# Minibinder variants against an Actinomycetes helix-turn-helix protein

The target is a DNA-binding helix-turn-helix protein from Actinomycetes.

Target sequence: MPENAQSHLEGRSERVDLGGMVDALKVLAHPVRLQILQWLRDPRAEFPIEQGIADPDEYGVCIKQITDKVGLAQSTVSAFMRALEREGLVTSTRIGKWTHYKRNETRIAEVRSQVATLI

Starting binder: DDDNENEPLSGEYLEAYLMIVAAYMMLGGEVSPELDRRLRRAMRRAQRARLSAAEAFEEGVEVFREWIREQAQ

The predicted pose of the binder on its target:
Amino acid sequence: MPENAQSHLEGRSERVDLGGMVDALKVLAHPVRLQILQWLRDPRAEFPIEQGIADPDEYGVCIKQITDKVGLAQSTVSAFMRALEREGLVTSTRIGKWTHYKRNETRIAEVRSQVATLI
Amino acid sequence: DDDNENEPLSGEYLEAYLMIVAAYMMLGGEVSPELDRRLRRAMRRAQRARLSAAEAFEEGVEVFREWIREQAQ
Repeated sequence: MPENAQSHLEGRSERVDLGGMVDALKVLAHPVRLQILQWLRDPRAEFPIEQGIADPDEYGVCIKQITDKVGLAQSTVSAFMRALEREGLVTSTRIGKWTHYKRNETRIAEVRSQVATLI
Repeated sequence: DDDNENEPLSGEYLEAYLMIVAAYMMLGGEVSPELDRRLRRAMRRAQRARLSAAEAFEEGVEVFREWIREQAQ
């Protein structure tokens, strides 16, 4: 049995982590979740940041401001943010009573690279 | 087959459409009306043909690849 040829092909095909990319894309395959991630690219342009206390560049946007912009129930928006965070697309920081969310640019770049490799 | 632009996408075909849009936007693209029409048309064809979720996704990927090649010219 040509061990090198079979191991080589199976190793290469199994090294592509399609599951991680697909899971991230499935979370983003929701118009509101995708829109939130896009708004978080420029919090100062998209949210009334001057009303908050925390630096949006360092900590992101308060869940209340995200909820107000989305216009759905806070429990629904919180579930969206938890889904994005589960896939690592955002990170959260609690400041006082409020959770803030910002983009995880490292993870987003990983997903972008995987998409570019596959597509 | 005749394409009906008012035919809604549902289930796995809507999901495939949204995944391709998300992928394209992750690459820095914006979905123009023409690209959107092509993607939706491909997904409606896949829906009528009852393609699997994976097959529908691959059809959308091919639309995306063709679009990229056209833009590079």

All structures and binding effects described here are computed predictions, not laboratory measurements.

## Binder helix 1 and the end of helix 3

The first mutant carries R65W, in binder helix 3. Of the two, the starting sequence and this mutant, the better predicted binder is the starting sequence, which remains the working design. The substitution trades a flexible, charged side chain for a large aromatic one, but neither binder can be placed reliably on the target, so no contact explains the loss.

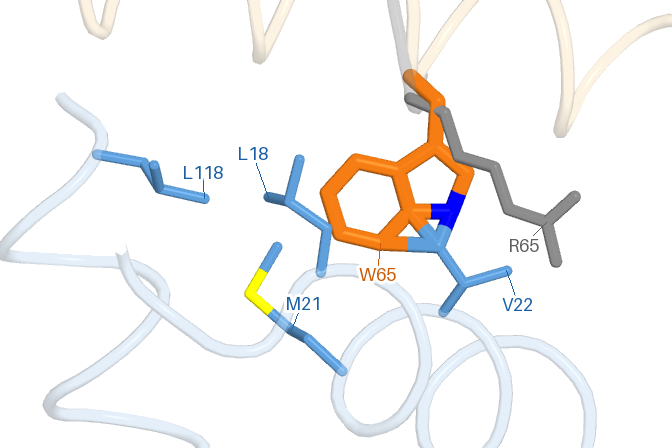
R65W near target L18, M21, V22 and L118, with the old side chain in gray, the new one in orange and target residues in blue. The close-ups each come from a single predicted structure, whose polar contacts are dashed; only those that persist from model to model count as bonds in the text.

In the L18I mutant, the predicted interaction with the target is weakened. Isoleucine keeps the size of this helix 1 residue but branches closer to the backbone, which helices generally tolerate less well. That is only a possible cause, since the binding mode is uncertain with either residue.

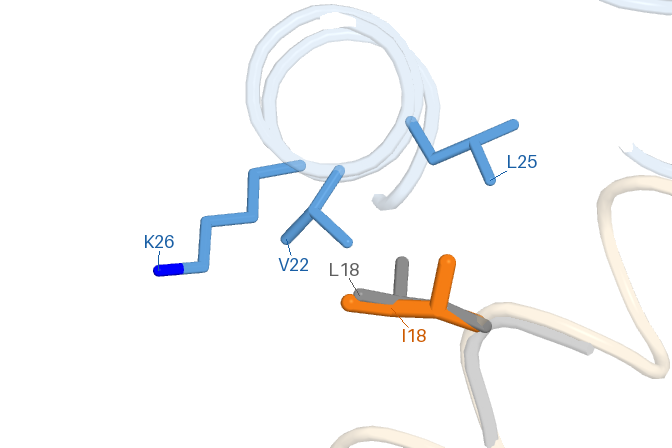
L18I on the binder, shown with target V22, L25 and K26.

There is reason to expect that A23Y, also in helix 1, makes binding weaker. A methyl group gives way to a bulky phenol ring, and the binder still has no dependable position on the target from which to read a cause. The working design keeps its alanine.

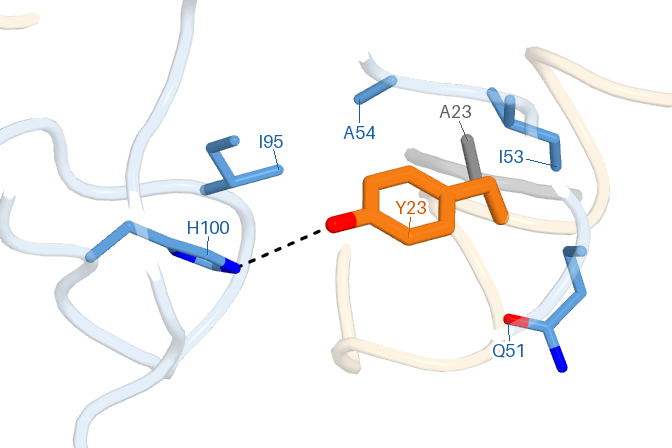
A23Y, shown with target Q51, I53, A54, I95 and H100.

Between the working design and the M26L mutant, the mutant is by far the better predicted binder. The complex now takes on a well-defined arrangement, with binder L26 in helix 1 resting against target L28. Leucine is hydrophobic like methionine but branched and less flexible, so it may seat the helix more firmly. M26L is carried forward.

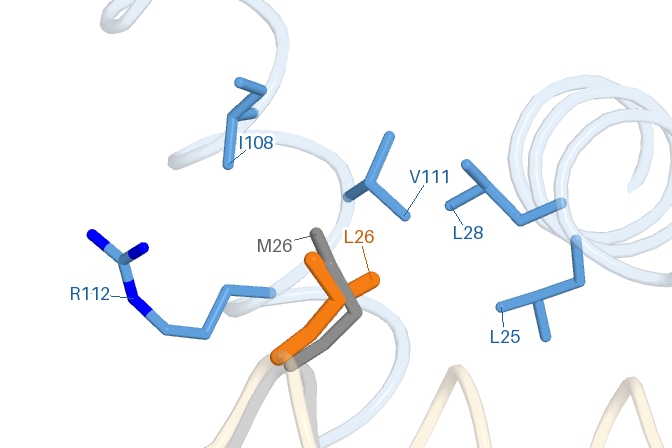
M26L among target L25, L28, I108, V111 and R112.

With E15N and A23W together, the modelled interaction is greatly weakened. In the working design, binder E15 only grazes target K26 and A29, while binder A23 sits against target L25 and V115. The mutant loses its defined placement altogether. Tryptophan is plausibly too large for the space alanine occupies, although the effect of E15N cannot be separated out. Neither is kept.

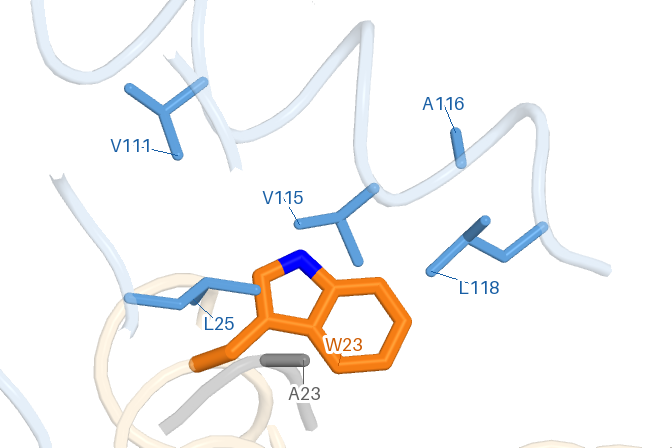
A23W with target L25, V111, V115, A116 and L118.

L18M is expected to make binding neither stronger nor weaker. Methionine lies against target A29 and P31 just as leucine does, suggesting that either aliphatic chain can cover this small nonpolar patch. The working design retains L18.

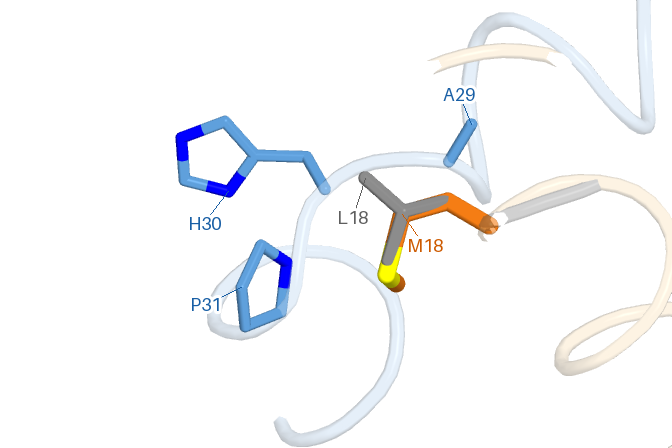
L18M beside target A29, H30 and P31.

Of the working design and the F64L mutant, the prediction favors the mutant. At this helix 3 position, phenylalanine and leucine both contact target I119, the last residue of the chain. The smaller side chain may fit more comfortably there, but the unchanged partner leaves the gain largely unexplained. F64L joins the working design.

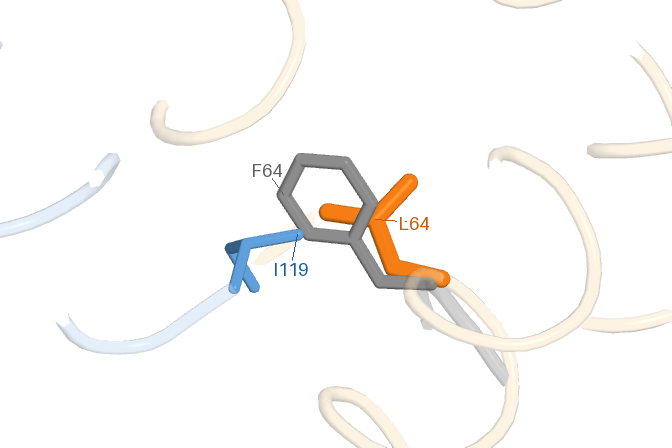
F64L next to target I119.

## The target surface from V22 to Q38

In the mutant combining M25V and E58M, the predicted interaction is strengthened. Binder V25 in helix 1 keeps methionine's contacts with target L34 and Q38, using a shorter side chain. In helix 3, binder E58 brushes target H8 and L9, whereas M58 lightly touches target L118. Lower flexibility at position 25 or a more hydrophobic edge at position 58 could help, and the credit cannot be divided. Both substitutions are carried forward.

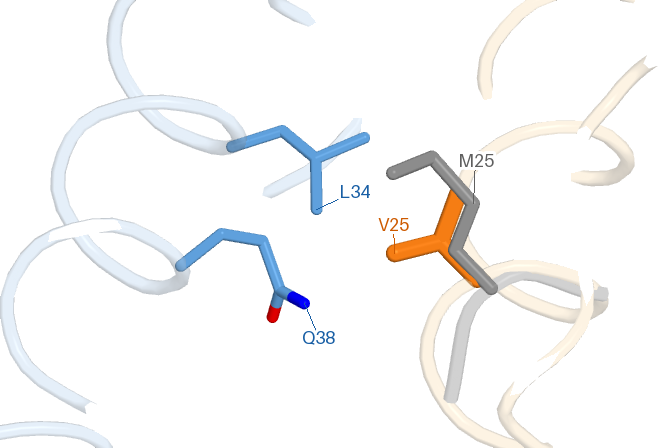
M25V facing target L34 and Q38.

There is reason to expect that A22V makes binding much weaker. Binder A22 nestles against target L28 and L34, while valine meets target L25 and L28. Its neighbors suffer too: binder L18 loses target P31, and binder V25 loses target L34 and Q38. The added methyl groups appear to wedge helix 1 away from a surface that alanine lets it approach closely, and alanine stays.

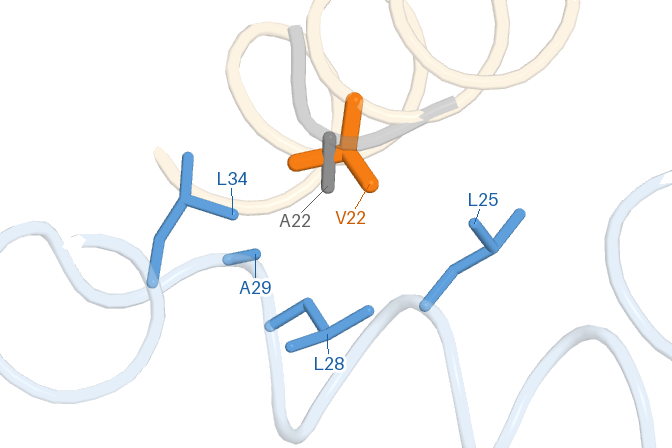
A22V on the binder among target L25, L28, A29 and L34.

Set against a mutant with both L18Y and M19Y, the working design is much the better predicted binder. Binder Y18 still covers target A29 and P31. Binder M19 lies across target V22, L25 and K26, and Y19 exchanges the V22 contact for target A29.

Elsewhere, binder E15, A22 and A23 lose target K26, L34 and L25, respectively. A new backbone hydrogen bond from binder L26 to target R112 does not make up the difference. The rings seem to displace the helix, though this pair alone cannot show which is responsible.

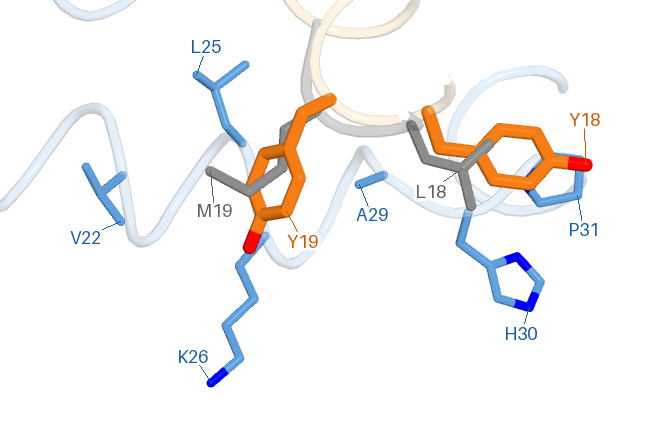
L18Y and M19Y with target V22, L25, K26, A29, H30 and P31.

In the E15Q mutant, the computed interaction is preserved. Binder E15 now rests against target K26, whereas glutamine only skims target K26 and A29. Removing a negative charge beside a lysine has little effect, so charge attraction probably contributes little here. The working design is unchanged.

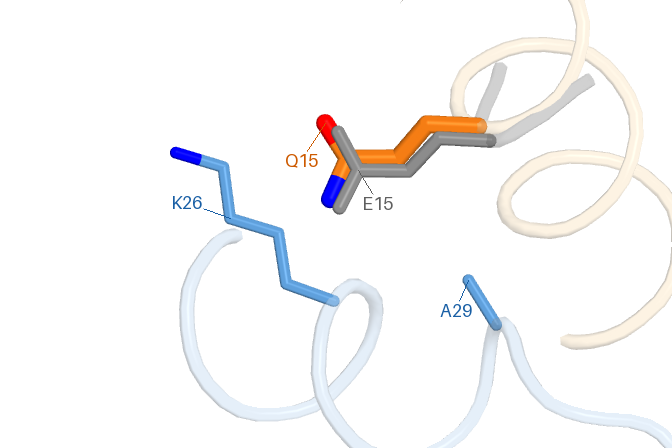
E15Q near target K26 and A29.

## The target's C-terminal end and the patch around its L25

E15L and V61L together are expected to leave binding about where it is. Binder L15 makes only glancing contact with target K26 and A29. In helix 3, binder V61 touches target L118 and I119, and L61 keeps only L118. Binder L26 gains target V111, while binder L27 loses target I119 and binder F57 loses target L118. The hydrophobic packing seems to rearrange without net benefit, and neither substitution is adopted.

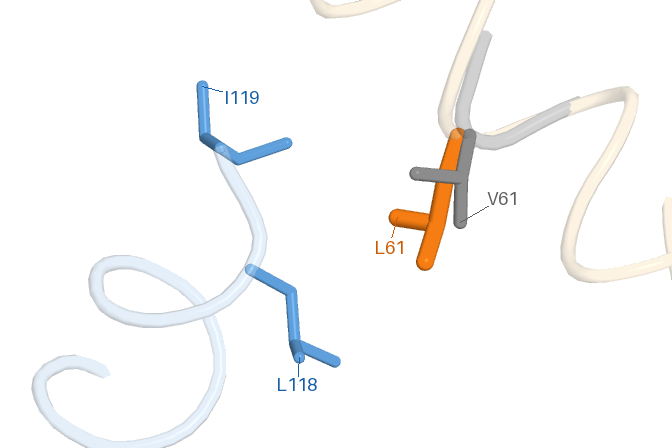
V61L beside target L118 and I119.

Of the working design and the mutant carrying M19I and L26W, the working design is predicted to bind far better. Binder M19 normally contacts target V22, L25 and K26, and binder L26 contacts target L28, but the mutant can no longer be positioned with confidence. Tryptophan may overfill the site where leucine proved so useful, although M19I could share the blame.

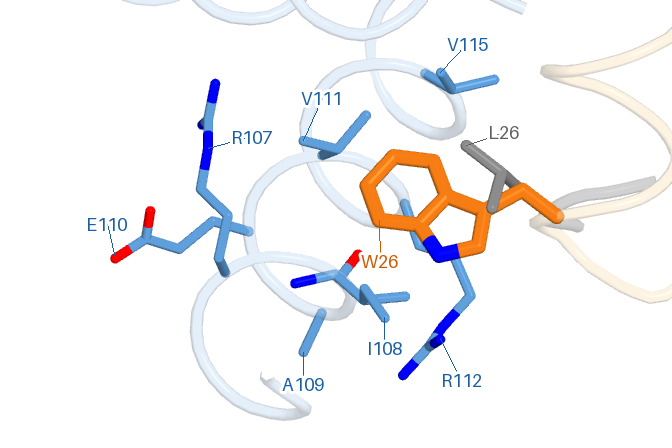
L26W with target residues R107 through R112 and V115.

With M19I alone, the predicted interaction is weakened. Isoleucine keeps target L25 but no longer reaches target V22 or K26. Binder E15, A22 and F57 also lose target K26, L34 and L25, respectively, while binder L26 picks up target V111. Methionine's long, unbranched chain appears to suit this surface better, and it stays. The loss is smaller than in the preceding pair, which suggests that L26W does harm of its own.

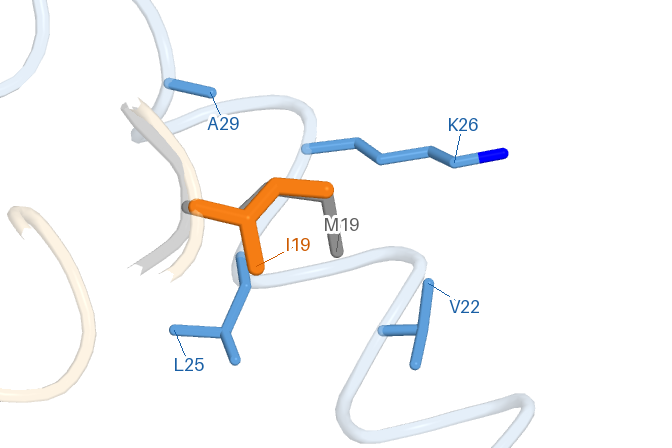
M19I facing target V22, L25, K26 and A29.

The combination of M19F and L27D is expected to make binding much weaker. In the working design, binder M19 spans target V22, L25 and K26, and binder L27 in helix 1 sits among target V115, A116 and I119. The mutant has no reliable binding mode. Burying aspartate among nonpolar residues would be costly, and a rigid ring may fit poorly at position 19. Either could account for the result, and both are dropped.

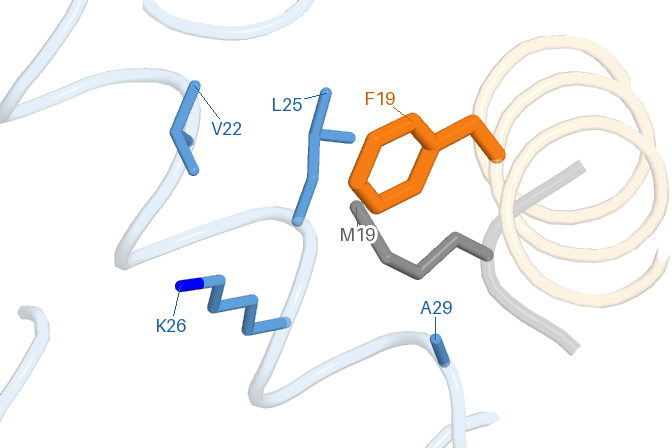
M19F with target V22, L25, K26 and A29.

Between the working design and a mutant with V61W and L64Q in helix 3, the prediction strongly favors the working design. Binder W61 keeps target L118 and I119, adds target M21 and V115, and forms a hydrogen bond to the backbone of target L118. Binder Q64 still touches target I119, and binder I68 now does too. However, binder F57 loses target L25 and L118.

Tryptophan may crowd out F57, and polar glutamine may be a poor partner for isoleucine. Whichever matters more, added contacts do not guarantee a better design.

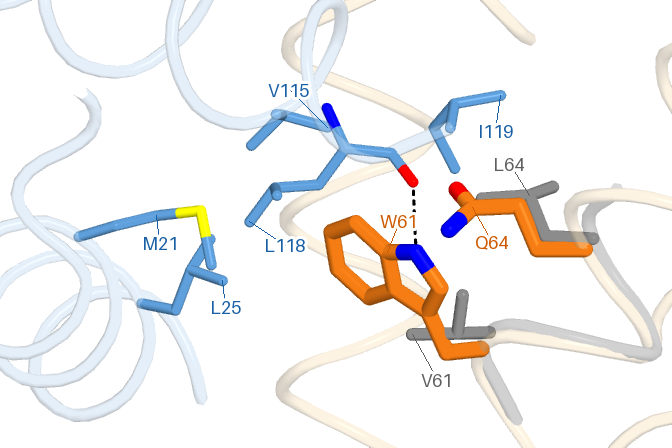
V61W and L64Q among target M21, L25, V115, L118 and I119.

In the I68Y mutant, the modelled interaction is preserved. Binder I68, late in helix 3, scarcely reaches target I119, while tyrosine rests against it. Binder A54 also gains a contact with target N4. These additions probably lie too far toward the rim of the interface to matter, and the working design keeps I68.

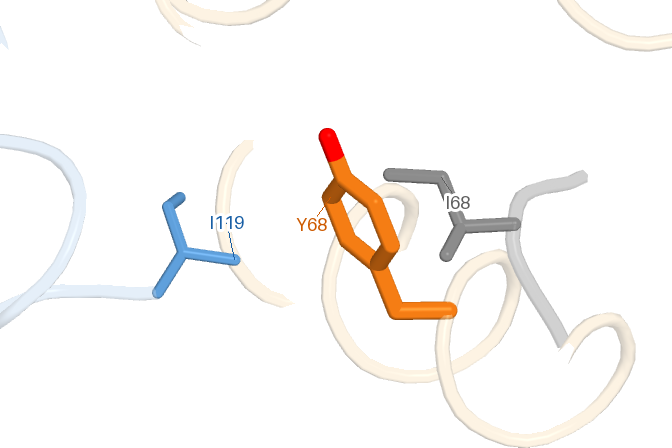
I68Y next to target I119.

There is reason to expect that L18I with L27V makes binding much weaker. Binder I18 holds target A29 but lets go of target P31, while binder V27 retains leucine's partners, target V115, A116 and I119. Binder E15 loses target K26 and binder V25 loses target Q38, although binder I68 gains target I119. Both new side chains branch at the beta carbon, which may change how helix 1 lies. L18I was also unfavorable in the starting sequence, but its share of this loss is unknown. Neither is kept.

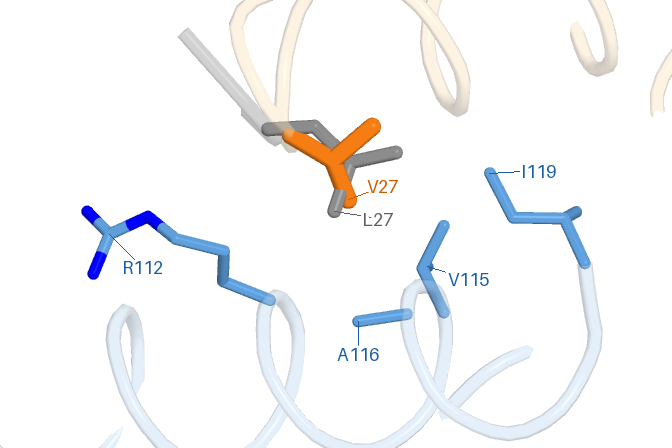
L27V with target R112, V115, A116 and I119.

Of the working design and the single M19Y mutant, the working design is the far better predicted binder. Tyrosine keeps target L25 and K26 but leaves target V22 for A29. Binder E15, A22 and A23 again lose target K26, L34 and L25, respectively. The same losses appeared when L18Y was present, so M19Y is enough to produce them, probably because its ring cannot follow the surface as methionine does.

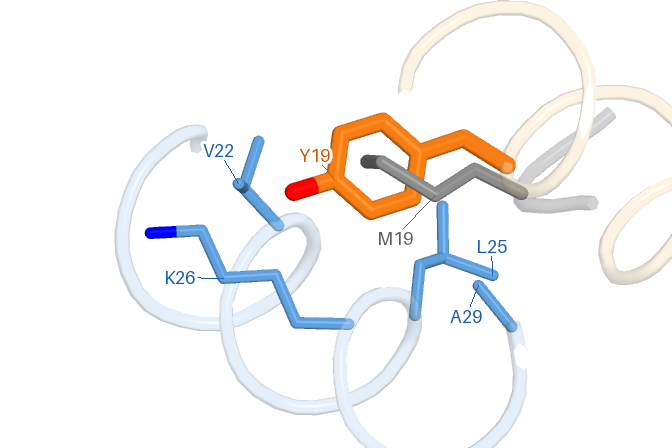
M19Y facing target V22, L25, K26 and A29.

## The whole interface

The best design of the series carries M25V, M26L, E58M and F64L. It has a confidently modelled interface and is predicted to bind far better than the starting sequence.

Final binder: DDDNENEPLSGEYLEAYLMIVAAYVLLGGEVSPELDRRLRRAMRRAQRARLSAAEAFMEGVEVLREWIREQAQ

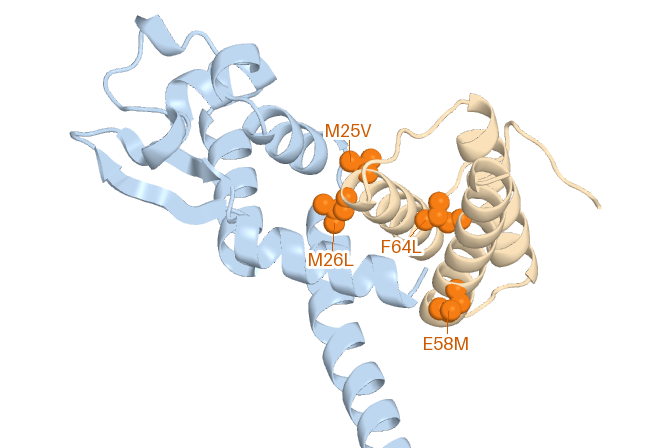
The final complex, with the target in pale blue, the binder in pale orange and the side chains that differ from the start as orange spheres.

The predictions favor a closely fitted, mostly hydrophobic face built from binder helices 1 and 3. In helix 1, leucine at position 26, against target L28, gives the clearest gain. Binder position 19 prefers flexible methionine across target V22, L25 and K26, and position 18 accepts leucine or methionine over target A29 and P31. Binder positions 22 and 23 do best as alanine, apparently because the helix runs close to the target there. Binder V25 covers target L34 and Q38, and binder L27 meets target V115, A116 and I119, though neither position is varied alone.

In helix 3, the favored design sets nonpolar F57, V61 and L64 against the patch formed by target L25, L118 and I119, with leucine preferred to phenylalanine at position 64. Binder R65 contacts target I119 and forms a hydrogen bond to the backbone of target L118. Binder positions 15 and 68 appear more tolerant of change.

The predictions argue against enlarging binder positions 22 and 23, placing a ring or a beta-branched residue at 19, and using isoleucine at 18. On the less certain evidence of paired substitutions, they also disfavor tryptophan at 26 or 61 and charged or polar residues at 27 or 64. Side chains that fit while leaving their neighbors' packing intact generally fare better than bulkier ones that reach new partners at their neighbors' expense.